Sequence changes in a nanobody designed against a putative pre-16S rRNA nuclease

Target, a bacterial putative pre-16S rRNA nuclease: MRLLGLDYGTRRIGVAVSDELAITAQSLCVIVRKTTAADLDKIAGIARERGVSAIVIGYPRRLDGTEGVECERVMRFAGCLESRCGLPVIVWDERFTTRDAEALLLEADMSRKKRKKVIDRVAAALILQGYMDSIKDTPTASRTGDEDS

Starting nanobody, numbered sequentially along the chain: QVQLQESGGGLVQAGGSLRLSCAASGRTSSIFAMGWFRQAPGKEREFVATVVVSSDYPVYADFVKGRFTLSRDNAKNMVYLQMNSLKPEDTAVYYCGAAGPGMRLRTAEGYDYWGQGTQVTVSS

Predicted structure:
């Protein structure tokens, strides 16, 4: 029921967590990236400590061809995360996140340094919230051929 | 609405090859990921391979071990599964699945669209 949200960046991973009913996402922390193994260990520890049942990782917004390498890195990390944590991993298209964190913070008149730090935390929560909102709108009978639905 | 149509199944001897095709039609711009799943009699639907449609990086189930290769033709909204070195345990109905705006990794859960399936039978 409780979910973890990740914003996988080049230097930082934003982390968010939901309530136990998966209604509201809240920012939790930011991981400064080191090695893949160290990053995975930190996320696995958070997931275990919080009793997380699944992980949502954002798939970056694409510009023409120039961001394909970053998308590949996200997919590779998602596979490692599934193996390391033993939890379901959802890859969520960030184009369907309903808010733009940077635009909101510019209206708040924050300095660039403060905005950058807050964006890392807010982005993960927006990714997680976008996913949680989407599954409430999807009828369960139309998802799969699962017999117990 | 997205419609998926599989083809390429059939009967083949162990060690043989088959190439499965999946054509997507309808509102294909809503598709985030496409992939292949299989279901043997008395078993649950099992992940085989999937790719985000904008990515060249496919993800495979461990049992594939380099025997299957997933490829795409974006211009025609086609996904292919080249299956080599087939074994009797690969016998199953193979389904093409599509998901959006996200997907669950390595599982059939959360895929919104399915084809009718194509039978692959590998004789010993």
């Amino acid at each position: 029921m409780r979910l973890l949200g990740l914003d996988y960046g080049t230097r930082r991973i934003g982390v968010a967590v939901s309530d136990e009913l998966a209604i509201t996402a809240q920012s939790l922390c930011v991981i400064v990236r080191k090695t893949t193994a160290a990053d995975l260990d930190k996320i696995a520890g958070i997931a275990r400590e919080r009793g997380v049942s699944a992980i949502v990782i954002g798939y970056p917004r694409r510009l023409d061809g120039t961001e394909g390498v970053e998308c590949e890195r996200v997919m590779r990390f998602a596979g490692c995360l599934e193996s390391r944590c033993g939890l379901p991993v959802i890859v969520w298209d960030e184009r369907f996140t309903t808010r733009d964190a940077e635009a909101l913070l510019l209206e708040a008149d924050m300095s660039r340094k403060k905005r950058k730090k807050v964006i890392d935390r807010v982005a993960a929560a927006l990714i997680l919230q976008g996913y949680m909102d989407s599954i409430k709108d999807t009828p369960t009978a139309s998802r799969t051929g699962d017999e117990d639905s | 609405q997205v419609q998926l149509q599989e083809s390429g199944g059939g009967l083949v001897q162990a060690g043989g090859s088959l190439r499965l095709s999946c054509a997507a039609s309808g509102r294909t711009s809503s598709i985030f990921a496409m992939g292949w799943f299989r279901q043997a009699p008395g078993k649950e639907r099992e992940f085989v391979a999937t790719v985000v449609v904008s990515s060249d990086y496919p993800v495979y189930a461990d049992f594939v071990k380099g025997r299957f290769t997933l490829s795409r033709d974006n211009a025609k909204n086609m996904v292919y599964l080249q299956m080599n070195s087939l074994k009797p345990e690969d016998t199953a109905v193979y389904y093409c699945g599509a998901a959006g705006p996200g997907m669950r990794l390595r599982t059939a859960e959360g895929y919104d669209y399915w084809g009718q399936g194509t039978q692959v039978t590998v004789s010993s």

All structures and outcomes here were computed from predicted interfaces, and none was measured.

1. Gly102 to Ala, in the binder's CDR3. With this change, the binder ended up with better predicted binding than the starting design. Glycine had only grazed target Val91 and Trp92, whereas alanine rested against Trp92 and reached Tyr131 on a target helix. The added methyl group probably filled a small space beside these aromatic rings, and it may also have steadied the loop, since alanine allows fewer backbone conformations than glycine. This variant became the template, the design on which further changes were made.

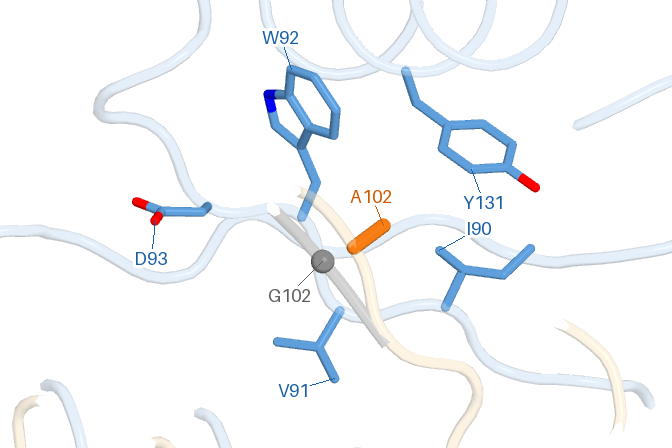
Gly102 to Ala near target Val91, Trp92 and Tyr131, with the old side chain in gray, the new one in orange and target residues in blue. In every panel, a dashed line is a polar contact in that particular model; a bond that most other predictions lack is treated as absent in the text.

2. Ala102 to Thr. This variant looked like a far worse binder than the template in the predictions. Alanine had sat against target Trp92 and Tyr131, but with threonine the nanobody could not be placed reliably on the target. Threonine branches right next to the backbone and carries a hydroxyl, so a plausible reading was that the space accepted a methyl group and little more. Ala102 was kept.

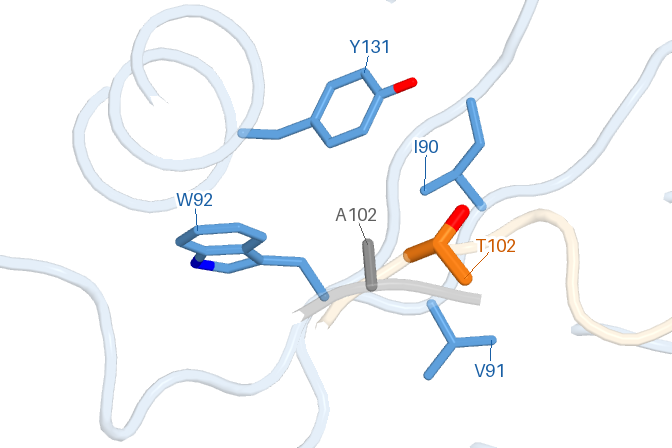
Ala102 to Thr, laid onto the template's pose, near target Trp92 and Tyr131.

3. Phe32 to Tyr, in CDR1. The variant was predicted to bind the target far less avidly than the template. The phenylalanine ring had lain against target Tyr59, Val91 and Asp93, all on strands, and the tyrosine variant gave no dependable model of the complex. The only chemical difference was a hydroxyl at the ring's tip. That group may have lacked room, or been buried without a suitable hydrogen-bond partner. Phe32 stayed.

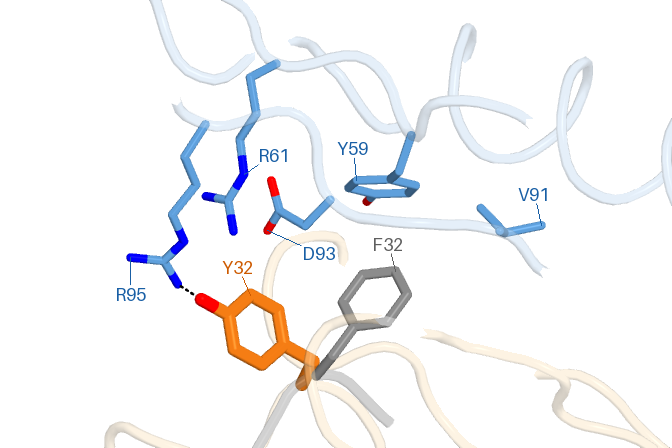
Phe32 to Tyr, with target Tyr59, Val91 and Asp93.

4. Val52 to Met, in CDR2. Here the binder ended up with much worse predicted binding. Valine had made nonpolar contact with target Tyr59 and Met75, while the methionine variant had no trustworthy binding arrangement. Both side chains are hydrophobic, which pointed to shape as the likely problem: a long, flexible chain may not have fitted where a compact one had. The template retained Val52.

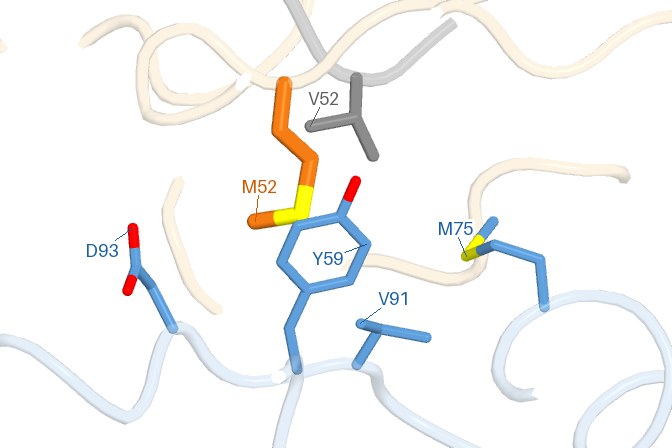
Val52 to Met, with target Tyr59, Met75 and Val91.

5. Leu105 to Phe, in CDR3. In the model, this looked like a worse binder than the template. Leucine had touched Ala78 on a target helix and Val89 on a target strand, and its backbone had hydrogen-bonded to that of Val89. Phenylalanine preserved all of this and also reached target Met75, Gly79 and Glu82, so lost contacts did not explain the decline. The rigid ring may have crowded the helix, a reminder that touching more residues need not mean fitting better. Leu105 was kept.

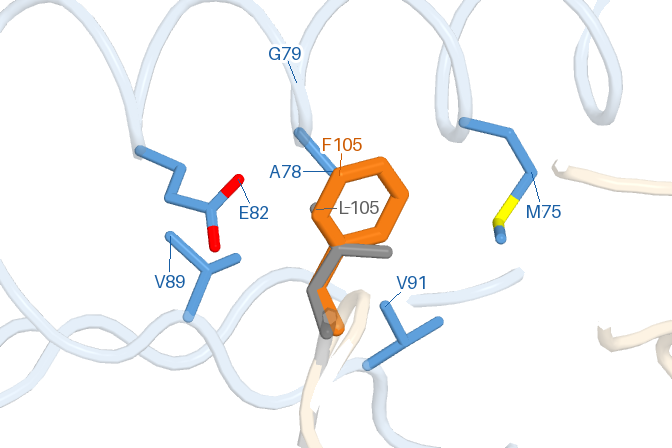
Leu105 to Phe, with target Met75, Ala78, Gly79, Glu82 and Val89.

6. Pro101 to Ile, in CDR3. This variant was expected to bind far less avidly than the template. Proline had nestled against target Trp92 and Phe96 and formed a backbone hydrogen bond with target Asp93. With isoleucine, the placement of the binder became uncertain. Proline's ring restricts the backbone and often sits well against aromatic side chains, and hydrophobic bulk alone apparently could not replace those properties. The change was dropped.

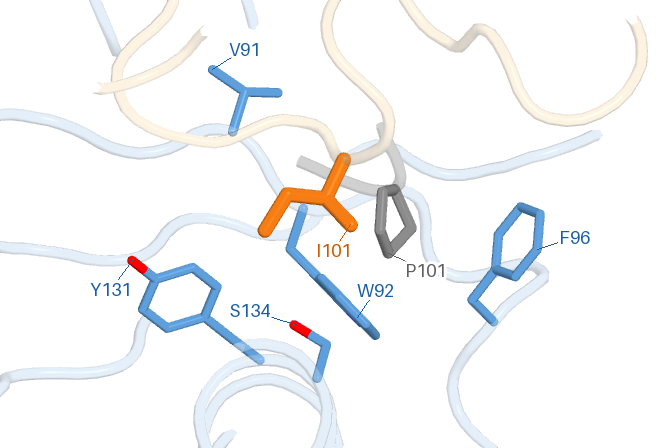
Pro101 to Ile, superimposed on the template's pose, near target Trp92 and Phe96.

7. Ala102 to Gly, Met103 to Phe and Arg106 to Lys, all in CDR3. With these together, the binder ended up binding worse in the prediction. Glycine gave up alanine's contact with target Tyr131 and only brushed Val91 and Trp92. Phenylalanine, like methionine, lay against target Val91 and kept the backbone hydrogen bond to it, and lysine preserved arginine's salt bridge with target Glu82. Elsewhere, binder Tyr57 gained contact with target Arg76, and binder Ser55 lost a hydrogen bond to target Tyr59. Undoing the gain of variant 1 was a plausible contributor, but this variant could not separate the effects of its changes. The template stayed as it was.

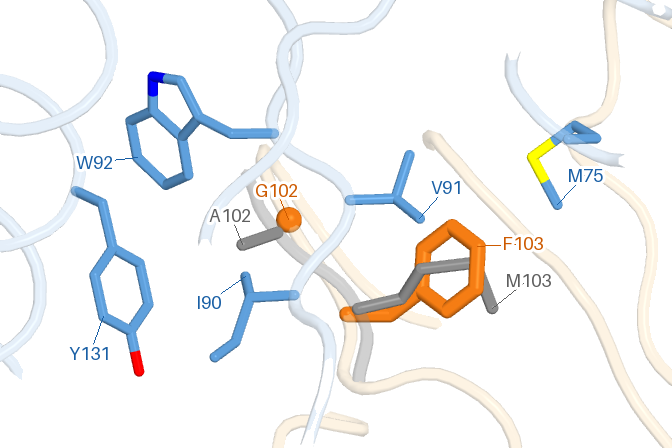
Met103 to Phe and Ala102 to Gly, with target Met75, Val91, Trp92 and Tyr131.

8. Tyr57 to Val, in CDR2. The modelled variant looked like neither a better nor a worse binder than the template. Tyrosine had leaned on Glu72 and Met75 of a target helix. Valine held both contacts and added Cys71, while binder Met103 also came against target Met75. A smaller nonpolar side chain thus seemed to serve as well as the aromatic ring. With no clear gain, Tyr57 remained.

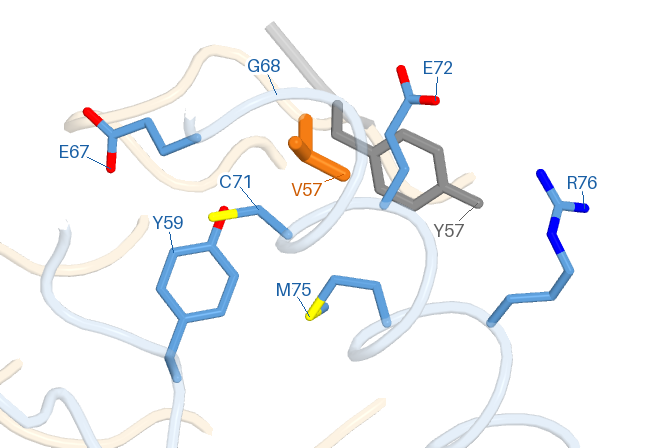
Tyr57 to Val, with target Cys71, Glu72 and Met75.

9. Tyr111 to Arg, in CDR3. The variant was predicted to bind much less avidly than the template. Tyrosine had made only a glancing contact with Arg143, near the target's C-terminus, and arginine made no lasting contact with the target. So small a difference at the interface did not account for so large a loss. An aromatic residue in this part of a nanobody can support the CDR3 loop against the framework, and Tyr111 may have played that role. It was kept.

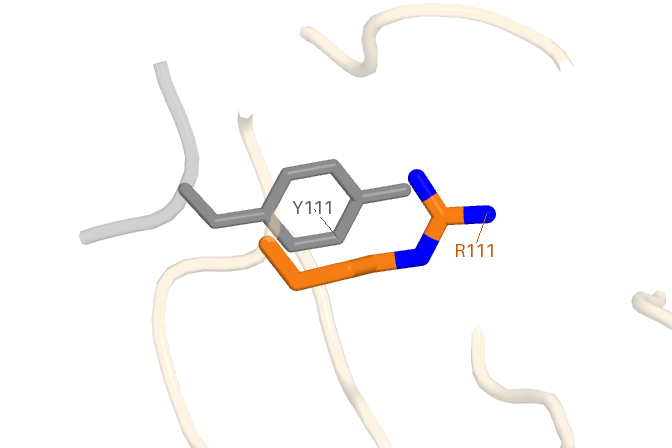
Tyr111 to Arg, with no target residue close enough to be drawn.

10. Leu105 to Arg. After this change, the binder ended up with far worse computed binding. Leucine had occupied the nonpolar spot formed by target Ala78 and Val89, and the arginine variant yielded no convincing complex. Although the acidic target Glu82 was nearby, a long, charged side chain probably suited that spot poorly. Together with variant 5, this suggested a preference for a medium-sized aliphatic residue. Leu105 again stayed.

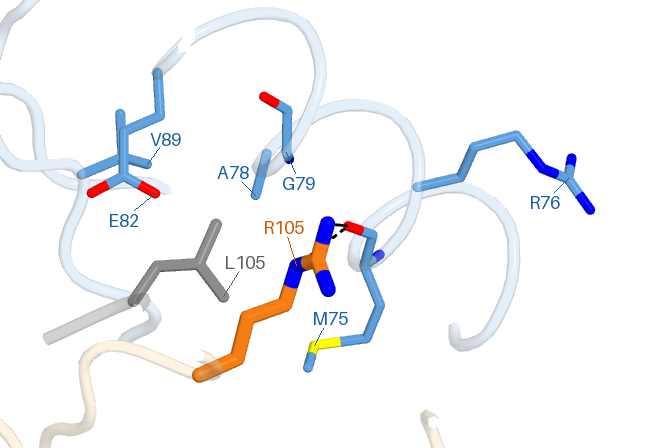
Leu105 to Arg, with target Ala78, Glu82 and Val89.

11. Met103 to Phe, this time alone. The variant looked like a better binder than the template in the predictions. Methionine had contacted target Val91 through both its side chain and a backbone hydrogen bond. Phenylalanine kept these interactions and extended to target Met75, and the binder shifted on the target. The ring probably covered the hydrophobic surface between strand and helix more fully. This also suggested that the decline in variant 7 came from the accompanying changes, or from the combination. The Phe103 variant became the template.

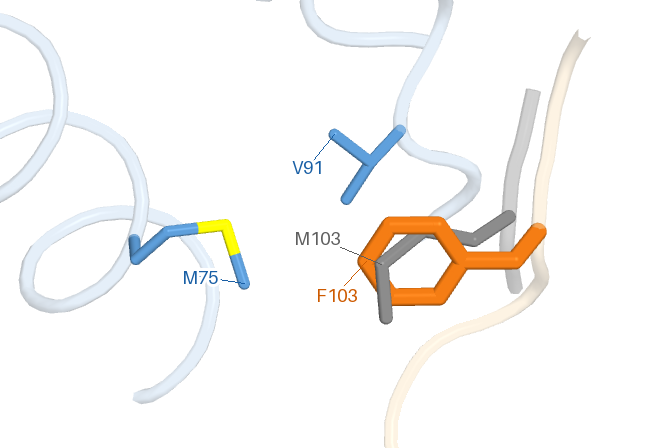
Met103 to Phe, with target Met75 and Val91.

12. Tyr113 to Arg, at the end of CDR3. This variant was expected to bind about as well as the template. Neither side chain made a persistent contact with the target, although the binder's position shifted. The same substitution had been very costly at binder position 111, so a lack of close target contact was not enough to tell whether a residue could be replaced. Tyr113 was retained.

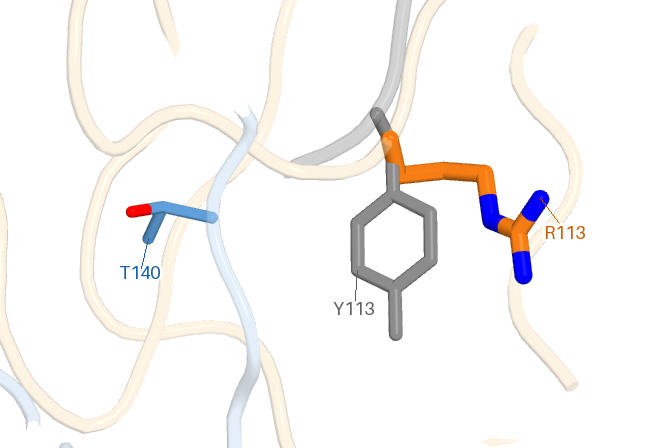
Tyr113 to Arg, with target Thr140.

13. Phe103 to Leu. With leucine, the binder ended up binding far worse in the model. Phenylalanine had spanned target Met75 and Val91, whereas the leucine variant could not be positioned with any confidence. Loss of the ring was not a full explanation, because methionine had been tolerated here. Leucine is shorter and forked, and it may have fitted where neither its reach nor its shape was suitable. Phe103 stayed.

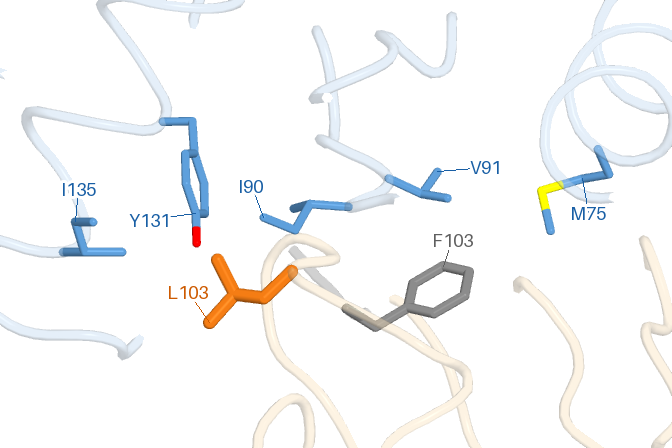
Phe103 to Leu, laid onto the template's pose, near target Met75 and Val91.

14. Ser55 to Gly in CDR2, with Arg104 to Thr and Thr107 to Arg in CDR3. The variant was predicted to bind more avidly than the template. Serine had only skimmed target Tyr59, whereas the glycine backbone hydrogen-bonded to Glu67 in a target loop, as did the neighbouring binder Ser54. Thr104 kept the contacts that arginine had made with target Pro88 and Ile90. Arg107 reached target Pro88, where threonine had made no stable contact, and the binder shifted again. Glycine may have let CDR2 turn toward Glu67, and threonine's liking for extended backbones may have suited the pairing with the target strand. None of the changes was tested alone, so none could be credited individually. All three entered the template.

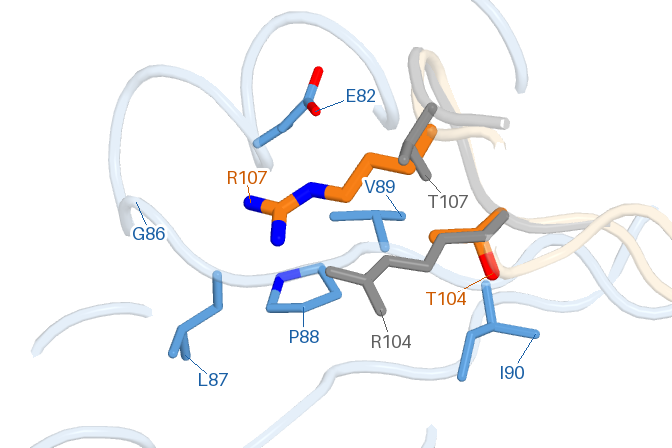
Arg104 to Thr and Thr107 to Arg, with target Pro88, Val89 and Ile90.

15. Tyr57 to Ser. In the predictions, this looked like neither a better nor a worse binder than the template. Tyrosine had covered target Cys71, Glu72 and Met75, and serine touched only Glu72. As with valine in variant 8, removing the ring made little difference, which suggested that its contacts contributed little overall. Tyr57 was left in place.

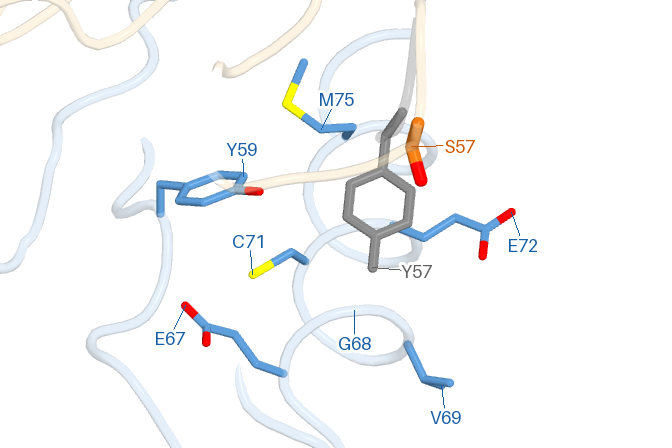
Tyr57 to Ser, with target Cys71, Glu72 and Met75.

The best design was variant 14, which carried Ser55 to Gly, Gly102 to Ala, Met103 to Phe, Arg104 to Thr and Thr107 to Arg. Its interface was modelled with confidence, and its predicted binding was far better than that of the starting nanobody.

Final sequence: QVQLQESGGGLVQAGGSLRLSCAASGRTSSIFAMGWFRQAPGKEREFVATVVVSGDYPVYADFVKGRFTLSRDNAKNMVYLQMNSLKPEDTAVYYCGAAGPAFTLRRAEGYDYWGQGTQVTVSS

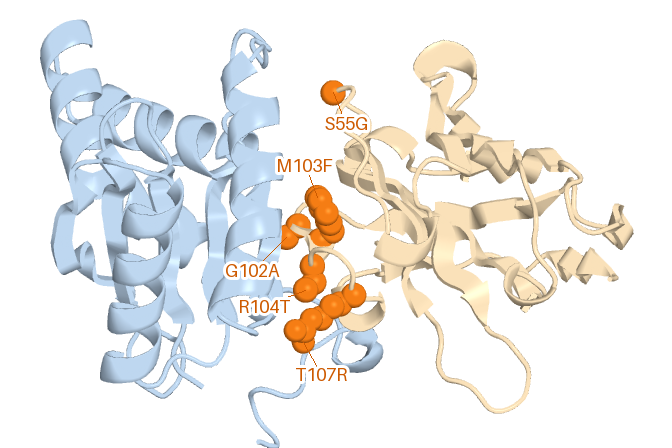
The final complex, with the target in pale blue, the binder in pale orange and the side chains that differ from the start as orange spheres.

The predictions favored a binder whose CDR3 ran along the target strand from Val89 to Asp93, held by backbone hydrogen bonds from binder positions 101, 103 and 105. The preferred side chains were proline at 101 against target Trp92 and Phe96, alanine at 102 against Trp92 and Tyr131, phenylalanine at 103 across Met75 and Val91, and leucine at 105 beside Ala78 and Val89. Binder Phe32 and the compact Val52 completed the nonpolar cover around target Tyr59.

Around this core, the best model had a positive charge at binder position 106 paired with target Glu82, binder Ser54 and Gly55 hydrogen-bonded to target Glu67, and binder Thr104 and Arg107 against target Pro88, although these features were not tested singly. Binder positions 57 and 113 tolerated the replacements tried, while Tyr111 was best preserved. The predictions disfavored an added hydroxyl at binder position 32, a longer chain at 52, isoleucine at 101, threonine at 102, leucine at 103, and a ring or a positive charge at 105. Close fit in the core appeared to matter more than added bulk or extra contacts.